The target was a TOBE domain-containing protein from a Betaproteobacteria bacterium.

Target sequence: MSNRIAVMNAGRIEQIGRPAEIYERPATRFVAEFIGRMNFFTRDEKIVAIRPERARLATERPEIGFAVRGAVRHVLYLGATLEYHLTLDSGERALVEAQNDGNAPPFAAGSIVWFTAPAESCFGM

Starting antibody Fv (each chain numbered sequentially, with H: marking heavy, L: light and no prefix the target): VH: QVQLQQSGPELVRPGVSVKISCKGSGYNFIVYAIHWVKQSHAESLEWIGVIRIFFLETNYNQKFKDKATMTVDISSSTAYLELARLTSEDSAIYYCARGYVDQGIMDYWGQGTLVTVSS VL: DIVMTQTPKFLLVSAGDKVTITCKASQSILLALTWYQQKPGQSPKLLIYYADTRATGVPDRFTGSGYGTDFTFTISTVQAEDLAVYFCQQYLDEPYTFGGGTKVEIK

Computed backbone of the complex, before any changes:
């Protein structure tokens, strides 16, 4: 059974369709930028999608939830937010978005980290 | 149980093309990736590339980009490797292998397809 | 391309011996390393991934370790059925690359 998803922007539907259709043929620039930032994994016979702002970094593997180990490639400072760009142990690139609270970021380039997310932040397709 | 069943051996003349099939069963074919690997002799494995089926995304080892074409037929759960303009250097066993879309780990392998290019 | 240098190329051992195989990567691959076993006439079989994690059903006599560039694979007490060629493979960066293999024979 194929899942259909809707990509929303400011309370309106930008695009609705099967994930492959949205990925291959994004209908708007907003959709293309949205899916280009998404983290995708194969888990439990499904594709698991995790948005960068719903992902977290930890020094140790959490007991529950999604977790993959990797390394920080670099950190981008975007004003109110930080973007952590990772290379995971799987070889894939991943993105984590965090709030810039004015303190030094807890992780620098070269840090070994866990990419994590609570189960409610994992969208299965 | 997870199975990858490959098409049978090919004996061909130089200059022709062959198309190898790899049918996946016992798992959700579209949420995985299929890798192709060439084994020229017992101690020589080379990664040809990967097709990430859900996204219809292909990535090739640059060495093989002018030799190999990977495709998939989702309705039949079958991946294909086409090898063009064969020479004796293309004689090898070709494997398909399953992986996760996020991992280059090849957890299940097909039985291999022997391609022999004879003069 | 990341070059994987695997040593030794050949081991002749007795049942019960310890087998040690090493792989060295030309640049850091973190933990992104697998070990495969290929018995005569068969396709490769995944034994270990993430450098040290055994795949399901793999006996505990097979172990792996390492991080970065230097990796080790060990068979603690080799059995006759372990006659095979063993390969490491990095999967950090494409193209994924394999070591040259280690043929283990039992006398």

All structures and effects here were computed, not measured, and rest on how a model rated each predicted interface.

The first mutant, H:Y100->R + H:D102->S + L:L31->G, was predicted to leave binding about the same. H:R100 still packed on target T42 but brought its positive charge near R43. H:D102 had packed on F41 and E92 and hydrogen-bonded to T42 and S90, whereas serine only grazed the surface. A new bond from H:Q103 to the S90 backbone may have compensated. The starting sequence remained the working design.

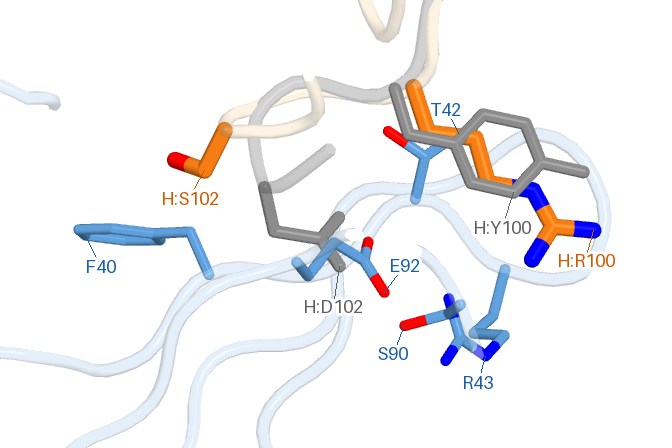
H:D102->S and H:Y100->R near target T42, R43, S90 and E92, with the old binder laid onto the new pose (old side chains gray, new ones orange, target residues blue). These views use one predicted model apiece and draw its polar contacts as dashes; the discussion ignores those that don't recur across predictions.

H:F55->W + H:D102->N + H:D107->E + L:D52->S gave a predicted gain and became the working design. The larger ring of H:W55 reached beyond F40 to P19 and Y23, and nearby H:E57 gained a hydrogen bond to Y23. H:N102 packed on E92 and bonded to the R93 backbone, and removing a negative charge beside E92 plausibly helped. The other two positions made no steady contact, and no single substitution could be credited.

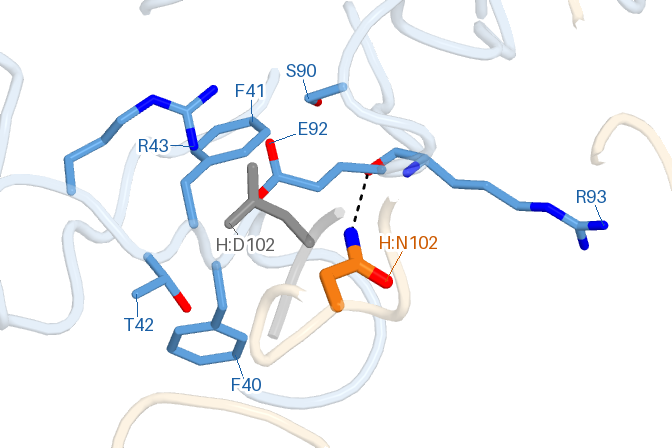
H:D102->N among target F41, T42, E92 and R93.

For H:R52->Y + H:G104->N + L:Y50->N + L:Y96->F, the predicted effect was strongly negative. The model could not place this mutant confidently, leaving only the old contacts as clues. L:Y50 had lain against R69, G70 and D89 and bonded to the backbone of G70 and A71. A small asparagine probably could not cover that patch, though the other substitutions may have contributed.

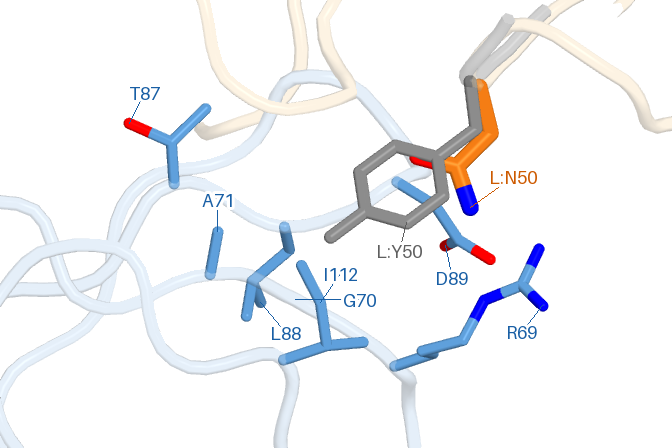
L:Y50->N laid onto the earlier pose, near target R69, G70, A71 and D89.

H:R52->Q + H:W55->F + H:Q103->S was predicted to boost binding and was carried forward. H:Q103 had only brushed G91, but the shorter serine bonded to the S90 backbone and packed on G91 and E92, suggesting that a small polar group suited this spot. H:I105 also settled against G91. The gain came although H:F55 gave up P19 and Y23, and H:N102 lost E92 and R93. Neither residue at H:52 touched the target steadily.

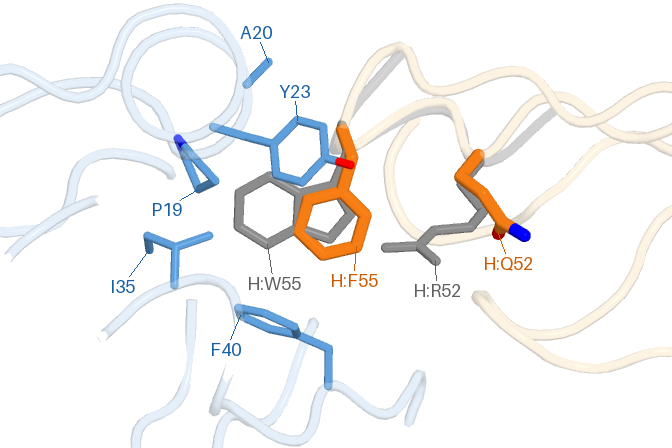
H:W55->F and H:R52->Q, with target P19, Y23 and F40.

H:Y32->I + H:Y100->L brought a large predicted loss and no reliable pose. H:Y32 had packed on T42 and E45 and hydrogen-bonded to E45, while H:Y100 had spanned T42, R43, S90 and E92. Aliphatic side chains cannot hydrogen-bond and may have fitted this polar patch poorly. Since H:Y100 had been replaced earlier without evident cost, H:Y32 seemed the likelier source of the loss.

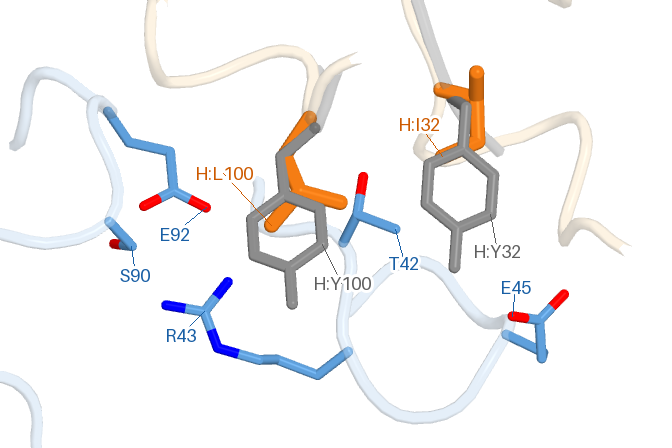
H:Y100->L and H:Y32->I laid onto the earlier pose, near target T42, R43, E45 and E92.

H:E57->K + L:L30->F + L:Y91->F was expected neither to help nor to hurt, and was set aside. H:K57 exchanged a hydrogen bond to Y23 for packing. L:F30 kept R73 and traded A71 for G110. Without its hydroxyl, L:F91 no longer bonded to the D89 backbone, but it packed on T87 as well as G91. Added packing may have balanced the lost bonds.

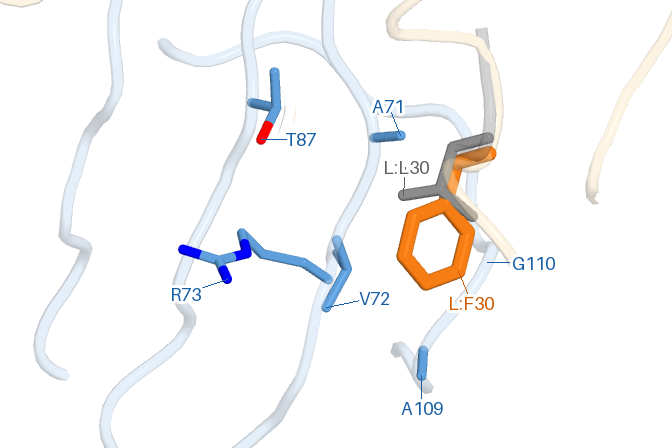
L:L30->F beside target A71, R73 and G110.

H:F54->R + H:V101->L + H:G104->I + L:Y49->F was predicted to diminish binding sharply. H:F54 had packed on nonpolar P19, I47 and M125, of which arginine retained only I47. H:L101 kept its backbone bond to T42 but lost F41. Both changes suggested a poorer fit to the hydrophobic surface around I47. The other two positions kept their contacts.

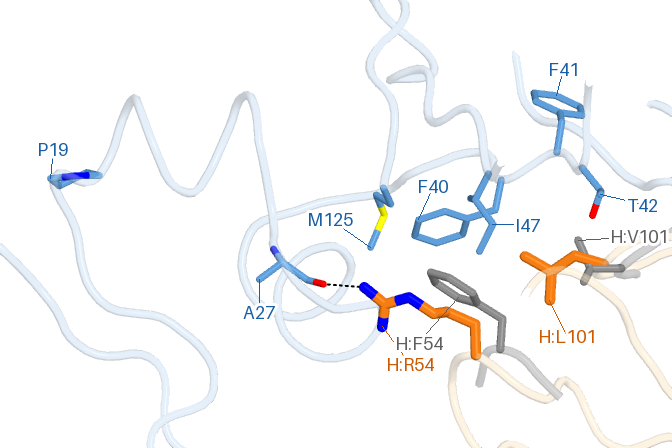
H:V101->L and H:F54->R, with target P19, F41, I47 and M125.

A large predicted loss followed H:Y27->W + H:N28->K + H:V31->R. H:N28 had bonded to E45 through both its own backbone and its side chain. Lysine kept only the former and formed no salt bridge, so the short amide was apparently the better match. H:R31 stopped packing on T42, although it reached the M125 backbone. Position H:27 stayed marginal.

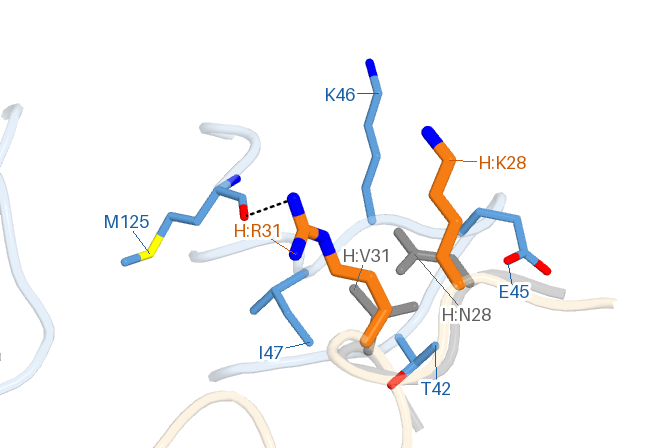
H:V31->R and H:N28->K along target T42, E45, K46 and I47.

H:V31->Y + H:Y32->K + L:Y91->N was expected to hurt substantially. H:K32 lost the tyrosine's packing and hydrogen bond with E45, and H:N28 lost its bond to the E45 backbone. Here too, opposite charge did not appear to replace a well-placed polar group. H:Y31 no longer packed on T42, and L:N91 lost the D89 bond and scarcely reached G91.

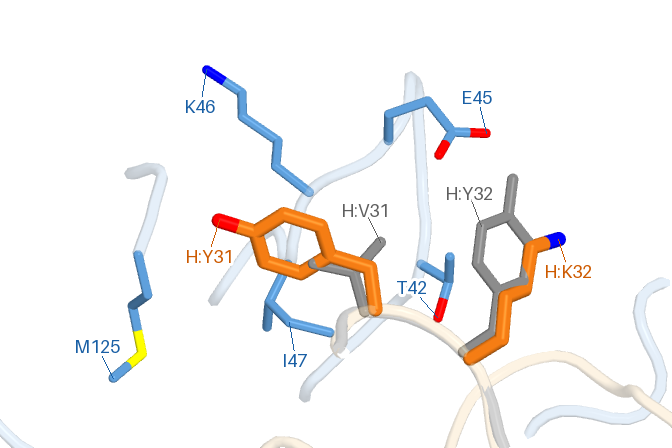
H:V31->Y and H:Y32->K near target T42, E45 and I47.

With H:Y27->R + H:F54->E + L:T53->V, the predicted effect was strongly negative. Glutamate only skimmed I47 and M125, where H:F54 had packed, as might be expected of a charge facing nonpolar side chains. H:R27 lost the tyrosine's faint touch on E45, H:N28 lost its backbone bond to E45, and H:V101 left I47. A new salt bridge from H:E57 to R29 did not make up the difference.

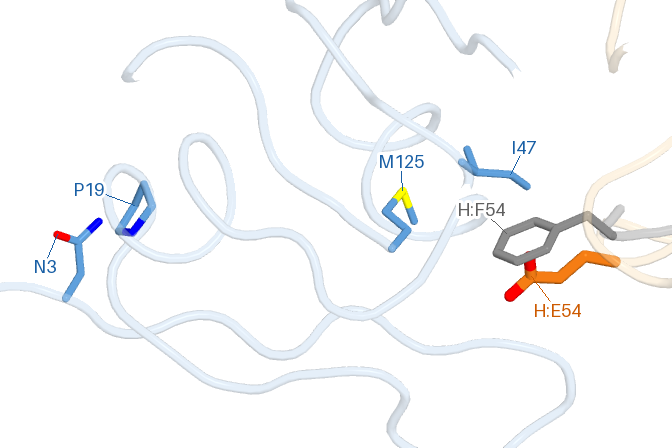
H:F54->E facing target P19, I47 and M125.

H:Y27->H + H:F54->L + H:F55->H + H:S103->A produced a large predicted loss. The pose shifted, and none of the first three positions held a steady contact. H:A103, lacking a hydroxyl, lost the S90 bond, and H:Y32 lost its bond to E45. Hydrophobicity alone may not have sufficed at H:54, but the shift obscured individual effects.

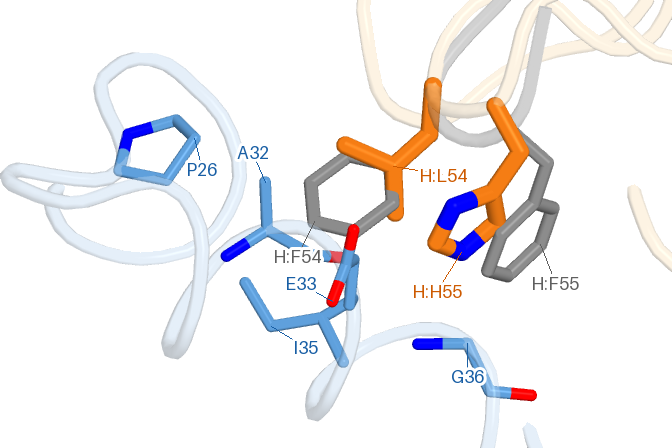
H:F54->L and H:F55->H, with the old binder laid onto the new pose, and target P26, A32, E33, I35 and G36.

H:Y27->F + H:Y100->K had a roughly neutral predicted effect and was not kept. Phenylalanine preserved the ring and its light touch on E45. H:K100 retained T42 and E92 while losing R43 and S90, and H:V101 gained packing on T42. A long, flexible side chain evidently could stand in for H:Y100.

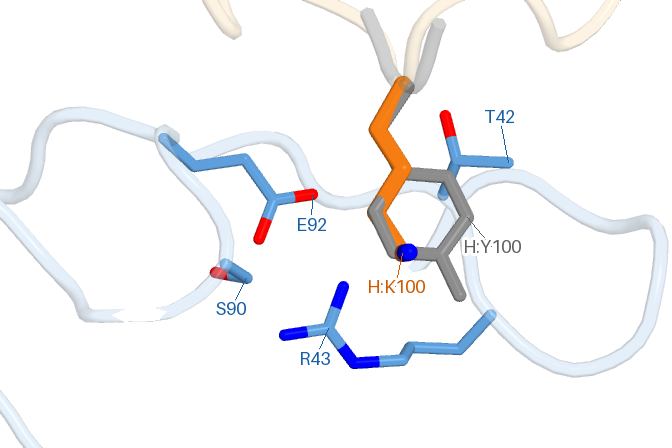
H:Y100->K among target T42, R43, S90 and E92.

H:V101->S + H:S103->Q + H:I105->H + L:L30->I was predicted to diminish binding greatly, and its pose was too uncertain to read. H:V101 had packed on F41 and I47, H:I105 on S90 and G91, and H:S103 had bonded to S90. Making the two hydrophobic residues polar may have undermined this loop. Glutamine at H:103 had been tolerated earlier, so it was unlikely to be the whole explanation.

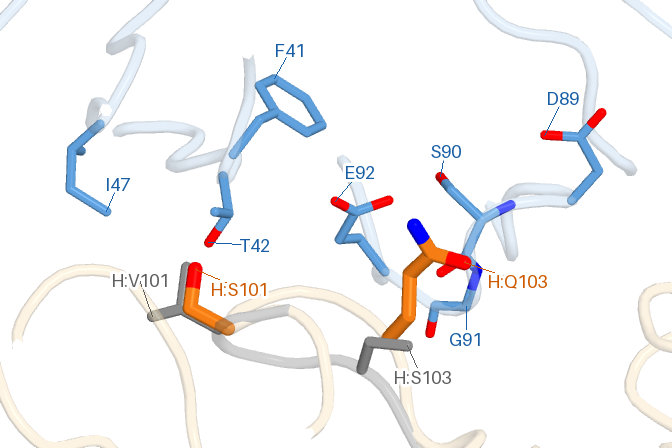
H:V101->S and H:S103->Q laid onto the earlier pose, near target F41, I47, S90 and G91.

H:Y100->R + L:Y50->F yielded a predicted gain and became the working design. L:F50 kept the packing on R69, G70, L88 and D89 without the bond to G70, suggesting that the ring mattered more than the hydroxyl. H:R100 packed on T42 and S90 but sat near the like charge of R43. These local contacts did not explain the gain.

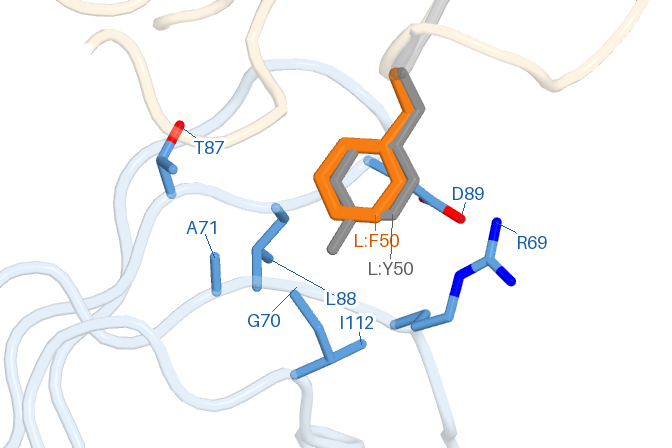
L:Y50->F against target R69, G70, L88 and D89.

That mutant was the best overall, with a confidently modelled interface and a large predicted gain over the start. It carried H:R52->Q + H:Y100->R + H:D102->N + H:Q103->S + H:D107->E + L:Y50->F + L:D52->S.

Final sequence: VH: QVQLQQSGPELVRPGVSVKISCKGSGYNFIVYAIHWVKQSHAESLEWIGVIQIFFLETNYNQKFKDKATMTVDISSSTAYLELARLTSEDSAIYYCARGRVNSGIMEYWGQGTLVTVSS VL: DIVMTQTPKFLLVSAGDKVTITCKASQSILLALTWYQQKPGQSPKLLIYFASTRATGVPDRFTGSGYGTDFTFTISTVQAEDLAVYFCQQYLDEPYTFGGGTKVEIK

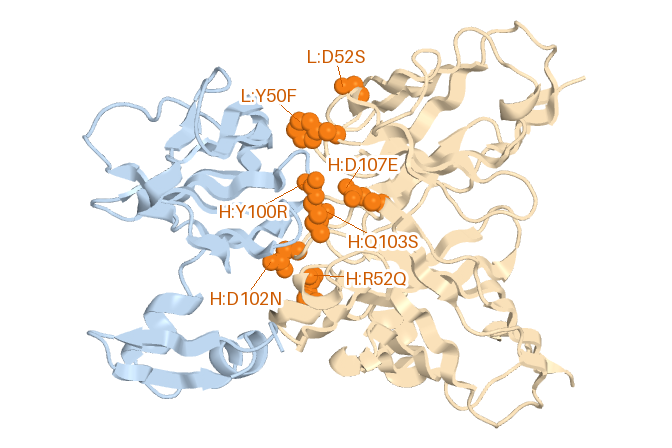
The final complex, with the target pale blue, the binder pale orange and side chains that differ from the start as orange spheres.

Because substitutions came in groups, the lessons for single positions remain inferences. Along target T42 to I47, the predictions favored an amide at H:28 and tyrosine at H:32 to hydrogen-bond with E45, and compact valines at H:31 and H:101, whose backbones bonded to T42. They favored aromatic rings at H:54 against I47 and M125, at H:55 against F40, and at L:50 against R69, G70, L88 and D89. Around S90 and G91, they favored a small serine at H:103, hydrophobic H:I105 and a ring at L:91. The final model also paired acidic L:D93 with R73 and R93, a contact never tested by substitution.

H:100 accepted tyrosine, lysine or arginine. The changes to avoid were those that recurred in large predicted losses: putting a charge or leucine at H:54, replacing H:Y32 or H:V101, and adding bulk at H:31 or H:G104.